Redesigning a minibinder against a fungal adenylate kinase

The target is an adenylate kinase isoenzyme 6 homolog from Pezizomycotina: MADEAPAAPPRRNPNIIITGTPGTGKTTHCEALATRIAAAASTAGAAPASNGSSDAVLAELHHIAVNDVVRDRNCHDGWDAEYQSWLVDEDRLLDELEPDMTSERGGCIVDWHACDLFPVSWVDLVVVLTADTESLYDRLALRKYPEAKMQENIDAEIMQVLLQEAHDAFDEGMVVELASNTPDDMEANVDRIVAWVAQWRKDQGIDKADE

The starting design is a 67-residue minibinder: SMTLLEIYMKLEKENPEEAKEIMEYLLFVWDDDDDEPVEKGMSEEDKKEYKELKELVEVLRKRLKEQ

This is the structural model for those sequences.
């Protein structure tokens, strides 16, 4: 007996969640990934198909900073000053994201501290960034985090809360854990994701010109 | 009395290689926070420093994208 929705419609670019505790470099990874994909598409230059009936579809990923969406599109029930966070209205957030996440174009790089809100059919890869706790403490202190929030985030990182949430919500093959302790780590992580995107597009039949 | 952004711009004119290294470090370690720190419990000096640093990072990030 099937208890899942039918397979998602084809999309031309994958949807990727990049998640991690604040301070693990989510935004920097998302921006670097989008930039690298755009640069690779520009230099690859696809020749038109000889039959003239199809265009090469260049890879394009774009960064969706979910917290900006929550704030700017009012996907919340206000600011909770006691817990220093938006009271996210999940139904409204999903409604705002649905056009992009279910589009034929695809290519969403979803930047958020959570990953288990989204329907599985919207997502092709989940990247969980991790950092050692000493580095994470230093980064959060630089940003003037109150001590209570700092300890909460450090505790969550020690307990691997996000990694466990990702594995609970998505199949093991969809989830990758990537360490983000140095700029070299980020460079290697982005290289791996770029390679994954290229392979994913070949597997979906998007990048036929390479054959 | 100079802001962090003004200090950075002065450094960039005087020593562009050092300024670039500082930019790369800040952009790597500064992750946009899903939950922005609230001002409750922060001194006025801490609030000012946080806002100046955030502005600097945002300017640097935008300039990097435009290159």
């Amino acid at each position: 007996m099937a208890d899942e929705a039918p397979a998602a419609p084809p999309r031309r670019n994958p949807n990727i969640i990049i998640t991690g505790t604040p301070g693990t470099g989510k935004t920097t990874h998302c921006e670097a990934l989008a930039t690298r994909i755009a640069a690779a598409a520009s230099t690859a230059g696809a020749a038109p198909a000889s039959n003239g009936s199809s265009d090469a579809v260049l890879a394009e990923l774009h960064h969706i900073a979910v917290n900006d969406v929550v704030r700017d599109r009012n996907c919340h029930d206000g600011w909770d000053a006691e817990y220093q966070s938006w009271l996210v209205d999940e139904d409204r957030l999903l409604d705002e994201l649905e056009p992009d996440m279910t589009s034929e174009r695809g290519g969403c790089i979803v930047d958020w501290h959570a990953c288990d809100l989204f329907p599985v059919s919207w997502v092709d890869l989940v990247v969980v960034l991790t950092a050692d706790t000493e580095s994470l403490y230093d980064r959060l202190a630089l940003r003037k985090y109150p001590e209570a929030k700092m300890q909460e985030n450090i505790d969550a990182e020690i307990m691997q809360v996000l990694l466990q949430e990702a594995h609970d919500a998505f199949d093991e093959g969809m989830v990758v854990e990537l360490a983000s302790n140095t700029p070299d780590d980020m460079e290697a992580n982005v290289d791996r994701i770029v390679a994954w995107v290229a392979q994913w597009r070949k597997d979906q039949g998007i990048d036929k010109a390479d054959e | 009395s100079m802001t962090l952004l003004e200090i950075y711009m002065k450094l960039e004119k005087e020593n562009p290689e050092e300024a670039k290294e500082i930019m790369e470090y800040l952009l790597f370690v500064w992750d946009d926070d899903d939950d922005e720190p609230v001002e409750k419990g922060m001194s006025e000096e801490d609030k000012k420093e946080y806002k100046e640093l955030k502005e600097l990072v945002e300017v640097l990030r935008k300039r990097l994208k435009e290159q």

The site on the target includes a glycine-rich loop, Thr21 to Gly25, which runs into a helix at Lys26 and Thr27. In this enzyme family, that motif holds nucleotide phosphates. Around it lie a basic stretch with Arg139, Arg143, Lys144 and Lys149, the aromatic rings of Trp79, Trp86 and Tyr145, and a patch formed by Thr182, Pro183 and Met186.

Every structure and binding effect described here is computed rather than measured. Each trial makes one or more swaps in the running best, which is replaced only when a variant is predicted to bind better.

Trial 1. The binder's Trp30 sits in a loop and rests against target Arg143. Does Trp30→Phe reduce predicted affinity?

Result: No, it seems steady, so the starting design stays. Phe30 touches target Leu142 and Arg143, while binder Asp31 loses its backbone hydrogen bond to that arginine. The smaller ring appears to be an adequate substitute.

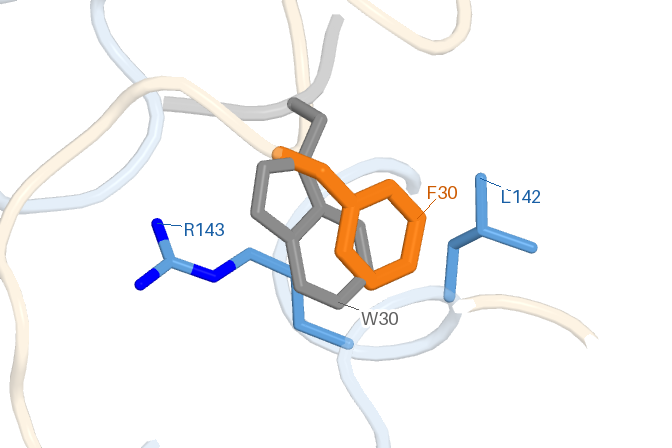
Binder Trp30→Phe, with the old side chain in gray, the new one in orange, and target Leu142 and Arg143 in blue. Here and below, any dashes link polar atoms that lie close in one sampled model; the text counts only contacts that most of the models share.

Trial 2. Pro37, in the binder's third helix, makes no lasting contact with the target. Does Pro37→Gly make a better or a worse binder?

Result: A better binder is predicted, and Gly37 is carried forward. It only grazes target Trp79 and Gln84. Elsewhere, binder Asp31 trades a hydrogen bond to target Thr27 for one to the Thr24 backbone, and binder Val38 reaches target Tyr145. Removing the rigid proline may let the neighboring chain settle more comfortably.

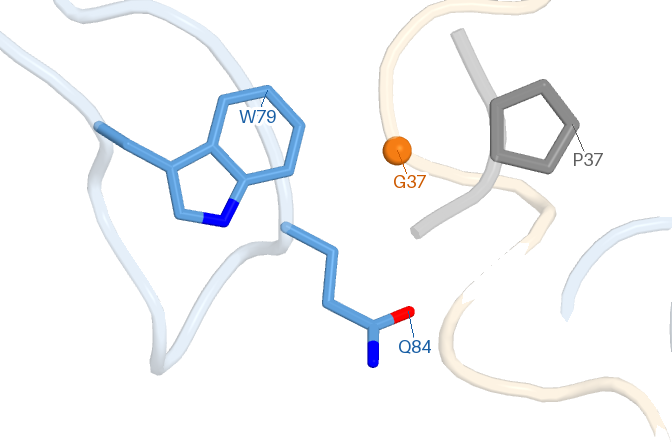
Pro37→Gly near target Trp79 and Gln84, with the old binder laid onto the new pose.

Trial 3. The binder's Asp31 hydrogen-bonds to the target backbone from Gly23 to Thr27 and forms a salt bridge with Lys26. In the same binder loop, Glu36 pairs with target Arg71, while Glu49 in the fourth helix pairs with target Lys144. Can a variant with Asp31→Tyr, Glu36→Gln and Glu49→Met out-bind the running best?

Result: No, it is predicted to fall short, and it cannot be placed reliably on the target. Losing acidic partners for a basic surface is a plausible cause, though no single swap can be blamed.

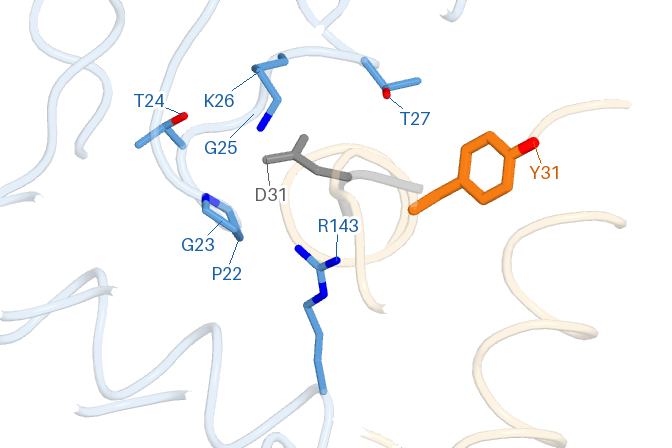
Asp31→Tyr laid onto the earlier pose, beside target Pro22 to Thr27 and Arg143.

Trial 4. Phe28, in the binder's second helix, lies against target Arg139, Asn181, Thr182, Pro183 and Met186. Loop residue Asp32 skims target Thr27 and Asn67, and Gly41 in the third helix skims target Gln84 and Pro146. Which way do Phe28→Leu, Asp32→Asn and Gly41→Glu together shift affinity?

Result: Upward; predicted affinity rises greatly, and all three swaps join the running best. Leu28 still covers target Thr182, Pro183 and Met186, and its backbone now hydrogen-bonds to that of target Gly25. Asn32 bonds to target Asp68 and, through its backbone, to Thr27 and Asn67. Glu41 bonds to target Gln84.

The smaller leucine may let the helix sit closer, and a neutral amide should suit target Asp68 better than another negative charge. The swaps arrive together, however, so their separate contributions are unknown.

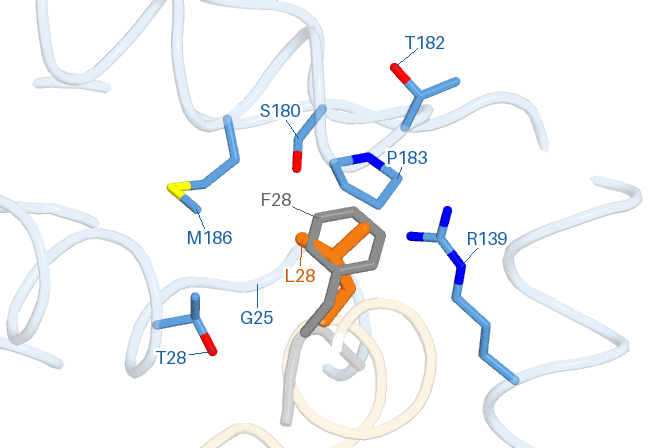
Phe28→Leu among target Gly25, Arg139, Thr182, Pro183 and Met186.

Trial 5. Val29 ends the binder's second helix and touches target Arg139, Leu142 and Arg143. Might the Val29→Ala variant bind more poorly?

Result: No; binding is expected to be similar, and Val29 stays. Alanine still touches target Arg139 and keeps the backbone hydrogen bond to Arg143, which suggests that valine's extra bulk adds little.

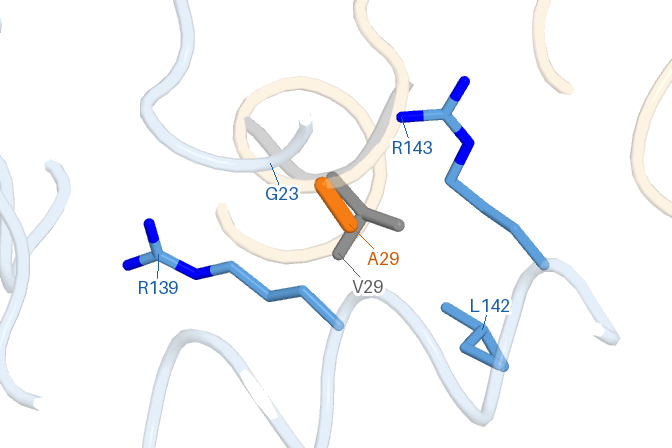
Val29→Ala beside target Gly23, Arg139, Leu142 and Arg143.

Trial 6. The binder's loop residue Asp33 rests on target Pro22 and forms salt bridges with Lys26 and Arg143. Does Asp33→His reduce affinity?

Result: Yes, predicted affinity falls steeply, and no dependable bound arrangement emerges. Histidine is larger and mostly neutral, so it probably cannot replace a carboxylate between these positive charges.

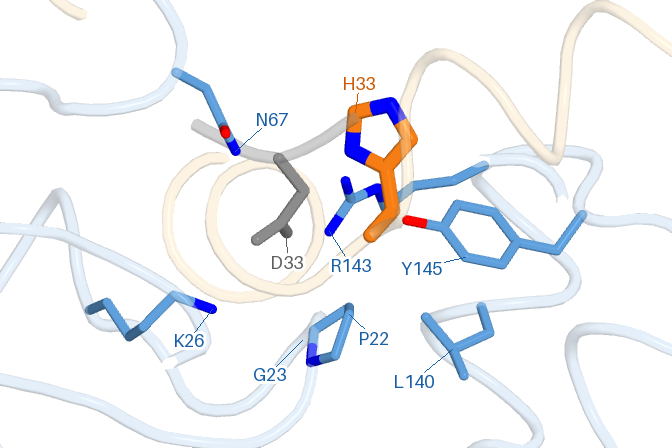
Asp33→His laid onto the earlier pose, near target Pro22, Lys26 and Arg143.

Trial 7. The binder's Trp30 still leans on target Arg143. Is the binder better or worse with Trp30→Asn?

Result: Neither; it is predicted to stay comparable, and Trp30 remains. Asn30 makes only glancing contact with target Thr27 and Arg143, so an aromatic ring seems dispensable here.

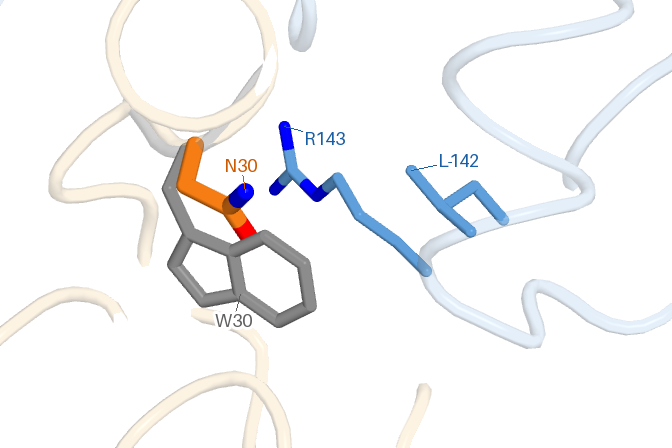
Trp30→Asn beside target Leu142 and Arg143.

Trial 8. Asp35, in the binder's loop, forms a salt bridge with target Arg143 and a hydrogen bond with Tyr145. Can the Asp35→Arg variant out-bind the running best?

Result: No, it is predicted to fall far short, and its position on the target is uncertain. Reversing the charge likely turns attraction to target Arg143 into repulsion, and the longer side chain may also crowd the site.

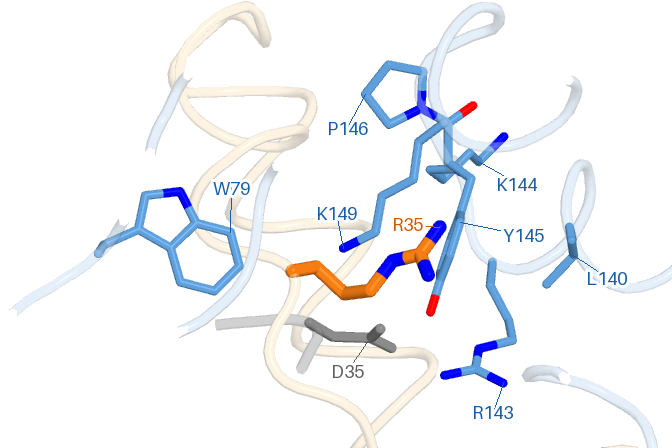
Asp35→Arg laid onto the earlier pose, near target Arg143, Tyr145 and Lys149.

Trial 9. Glu41, in the binder's third helix, hydrogen-bonds to target Gln84. In which direction does Glu41→Tyr move affinity?

Result: Neither direction; predicted affinity is about the same, and Glu41 stays. Tyrosine gives up the hydrogen bond and merely brushes target Ala81 and Gln84, suggesting that this bond matters little.

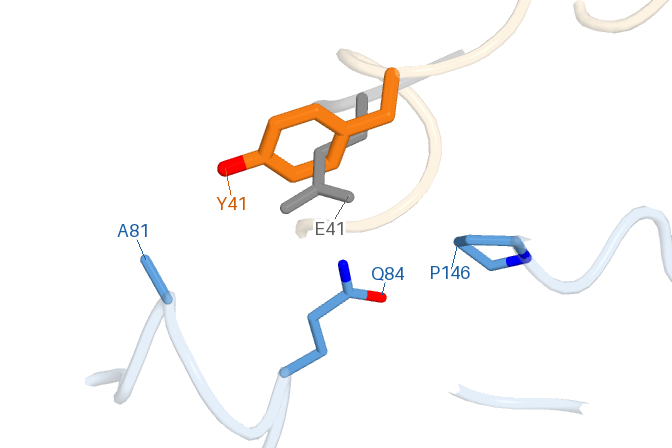
Glu41→Tyr near target Ala81, Gln84 and Pro146.

Trial 10. Val38, in the binder's third helix, touches target Trp79, Pro146 and Lys149. Loop residue Met42 lies against target Lys144, and Glu58 in the fourth helix has no persistent target contact. Might Val38→Ile, Met42→Arg and Glu58→Lys together give poorer binding?

Result: Yes, poorer binding is expected, and the set is dropped. Ile38 meets target Tyr145 and Pro146, Arg42 bonds to the backbone of target Arg143 and Lys144, and Lys58 finds no steady partner. These contacts do not explain the decline, though added positive charge may be unwelcome near a basic site.

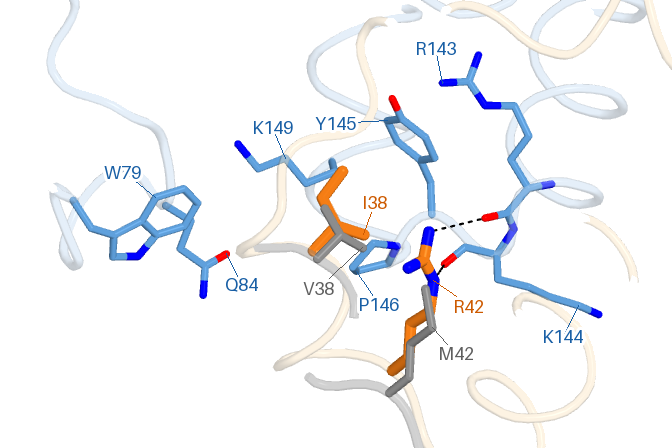
Val38→Ile and Met42→Arg beside target Trp79, Arg143 to Pro146, and Lys149.

Trial 11. Leu27, in the binder's second helix, lightly touches target Thr28. In the binder's loop, Asp31 holds the target's glycine-rich loop, while Asp34 bonds to target Asn67 and lies against Trp79 and Trp86. Do Leu27→Tyr, Asp31→Leu and Asp34→Tyr make a better or a worse binder?

Result: A much worse binder is predicted, with no trustworthy placement. Leucine cannot make aspartate's side-chain hydrogen bonds or salt bridge, which may explain the loss, but either tyrosine could contribute.

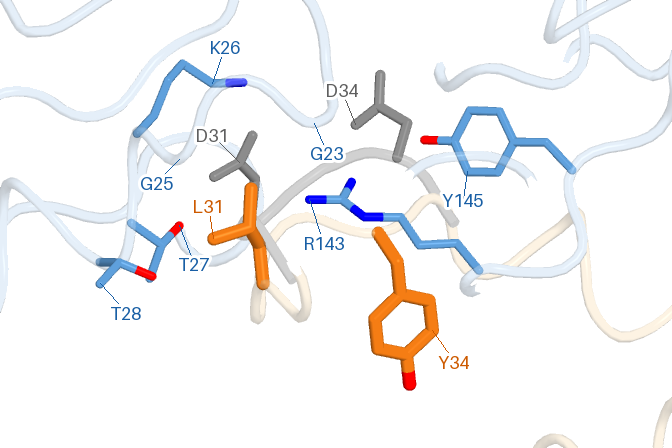
Asp31→Leu and Asp34→Tyr with target Gly23, Gly25, Lys26, Arg143 and Tyr145.

Trial 12. The binder's Asp34 contacts target Asn67, Trp79 and Trp86. Can the Asp34→Ser variant out-bind the running best?

Result: No, the prediction is a tie, so Asp34 stays. Serine hydrogen-bonds to target Trp86. A small polar group seems sufficient here, even without a charge.

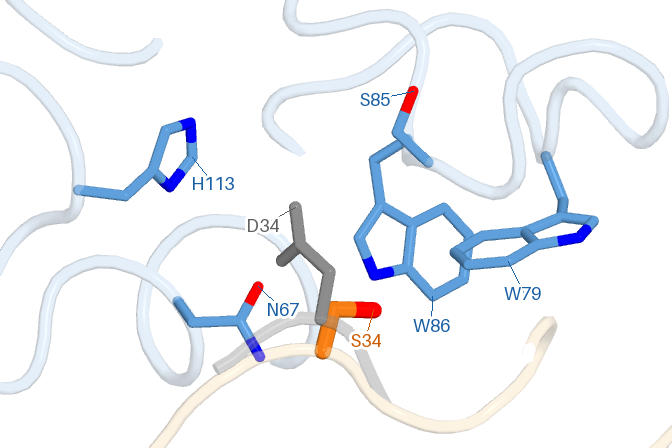
Asp34→Ser among target Asn67, Trp79, Ser85, Trp86 and His113.

Trial 13. Trp30 follows the binder's second helix and contacts target Arg143. Which way does Trp30→Thr shift affinity?

Result: Downward; predicted affinity drops. Thr30 still touches target Arg143, while binder Asp31 loses its packing against target Gly23, among other shifts. Since asparagine is tolerated, losing the ring is an unlikely explanation. Threonine branches close to the backbone and may suit this loop's shape less well.

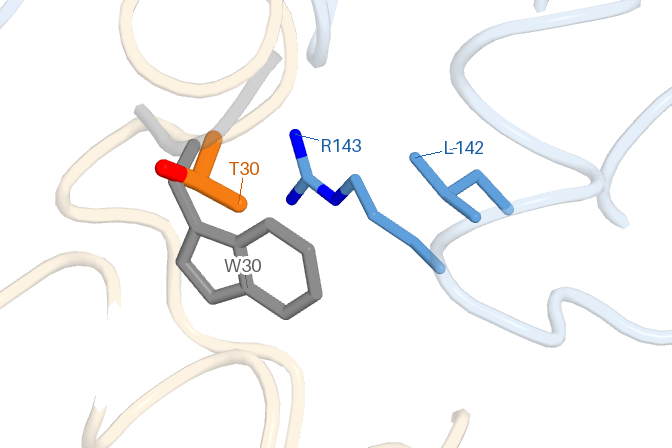
Trp30→Thr beside target Leu142 and Arg143.

Trial 14. The binder's Val38 sits against target Trp79, Pro146 and Lys149. Might the Val38→Ala variant bind more poorly?

Result: No; modelled binding is similar, and Val38 stays. Alanine makes no lasting target contact, so valine's packing appears to contribute little.

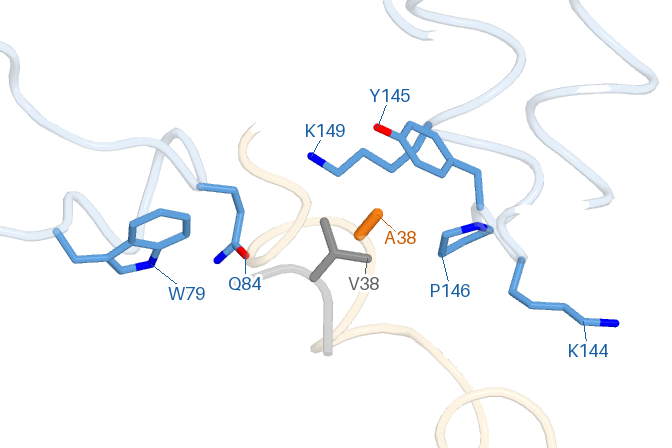
Val38→Ala near target Trp79, Tyr145, Pro146 and Lys149.

Trial 15. The binder's Asp31 bonds to the target backbone from Gly23 to Thr27 and pairs with Lys26. Does Asp31→Tyr alone reduce affinity?

Result: Yes, predicted affinity decreases sharply. Tyrosine touches target Pro22, Gly23, Lys26 and Arg143, but of the bonds to that stretch of backbone, only the one to Gly23 survives. The salt bridge is gone too. Aspartate probably acts like a phosphate, offering a compact negative charge to inward-pointing backbone NH groups.

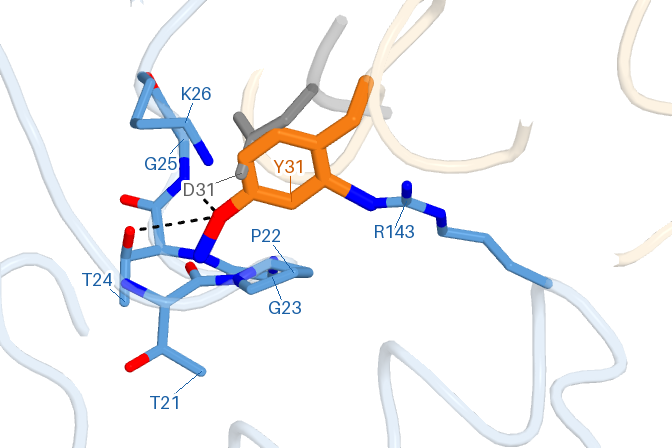
Asp31→Tyr beside target Thr21 to Lys26 and Arg143.

Trial 16. With the binder's Asp31 again seated against target Gly23 to Thr27, does Asp31→Trp give a better or a worse binder?

Result: A far worse binder is predicted. Trp31 touches only target Arg143, and binder Leu28 and Asn32 lose backbone hydrogen bonds to target Gly25 and Thr27, respectively. The bulky, uncharged ring seems to fit poorly and to unsettle its neighbors.

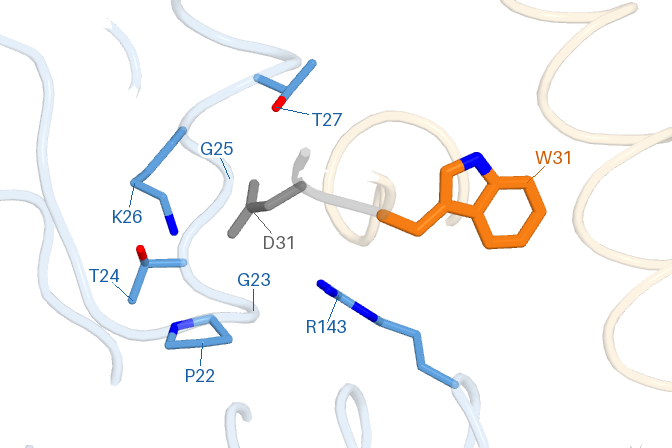
Asp31→Trp beside target Pro22 to Thr27 and Arg143.

Trial 17. The binder's Asp31 engages both the target's glycine-rich loop and its Lys26. Can the Asp31→His variant out-bind the running best?

Result: No, its predicted binding falls far short. Histidine hydrogen-bonds to target Thr27 and Asp111 but loses the salt bridge and the bonds to the loop backbone. Polarity alone apparently cannot replace aspartate's charge and shape.

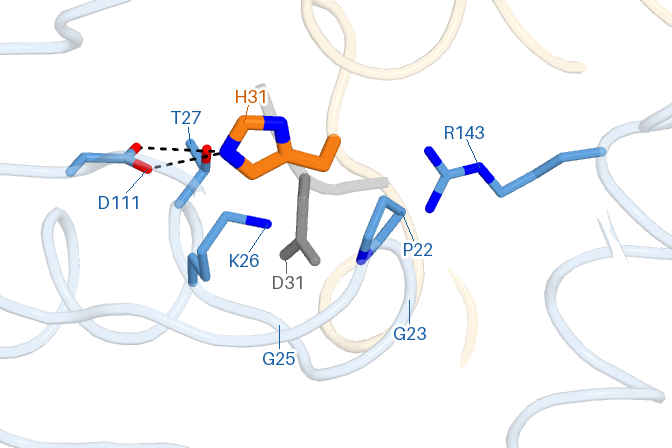
Asp31→His among target Lys26, Thr27, Asp111 and Arg143.

Trial 18. The binder's Val38 touches target Trp79, Pro146 and Lys149. In which direction does Val38→Ile alone shift affinity?

Result: Upward; predicted affinity rises, and Ile38 is kept. It lies against target Tyr145 and Pro146. Binder Asp34 gains a bond to the backbone of target Trp86, and binder Tyr50 reaches target Arg143. Since alanine ties with valine, useful packing may require isoleucine's extra reach. The decline in trial 10 therefore probably involves Met42→Arg, Glu58→Lys or both.

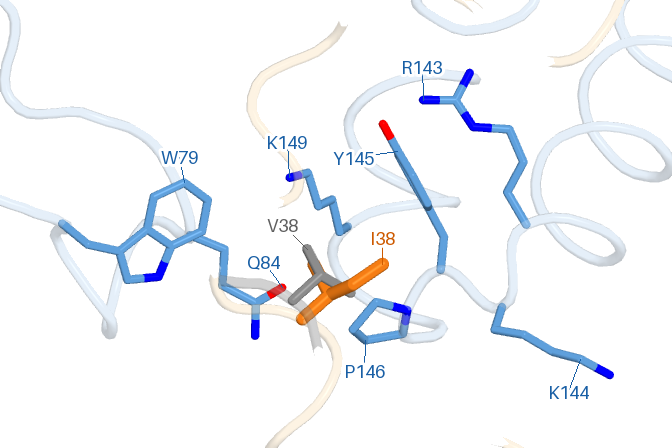
Val38→Ile near target Trp79, Tyr145, Pro146 and Lys149.

The best design overall carries Phe28→Leu, Asp32→Asn, Pro37→Gly, Val38→Ile and Gly41→Glu. It is predicted to bind far better than the start, and its interface is modelled with confidence.

Its sequence is: SMTLLEIYMKLEKENPEEAKEIMEYLLLVWDNDDDEGIEKEMSEEDKKEYKELKELVEVLRKRLKEQ

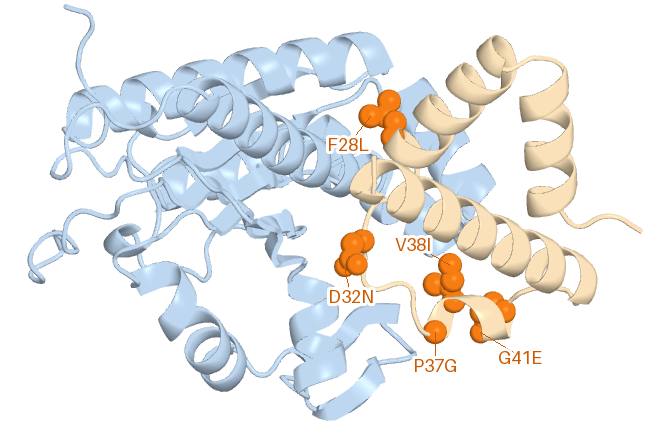
The final complex, with the target in pale blue, the binder in pale orange, and side chains that differ from the start as orange spheres.

Above all, the predictions favor an acidic binder loop with precisely placed charges. Asp31 fills the target's glycine-rich loop, Asp33 bridges target Lys26 and Arg143, and Asp35 engages target Arg143, Tyr145 and Lys149. Further salt bridges link binder Glu36 to target Arg71, binder Asp46 and Glu49 to target Lys144, and binder Arg61 and Lys65 to target Glu31, though none of these is tested alone.

Around that core, the predictions favor glycine at binder position 37, isoleucine at 38, and the combination of Leu28, Asn32 and Glu41. They tolerate alanine at 29, phenylalanine or asparagine at 30, serine at 34 and tyrosine at 41. They argue against threonine at 30, against adding Arg42 and Lys58 together, and most strongly against replacing Asp31, Asp33 or Asp35 with a larger neutral or positive side chain.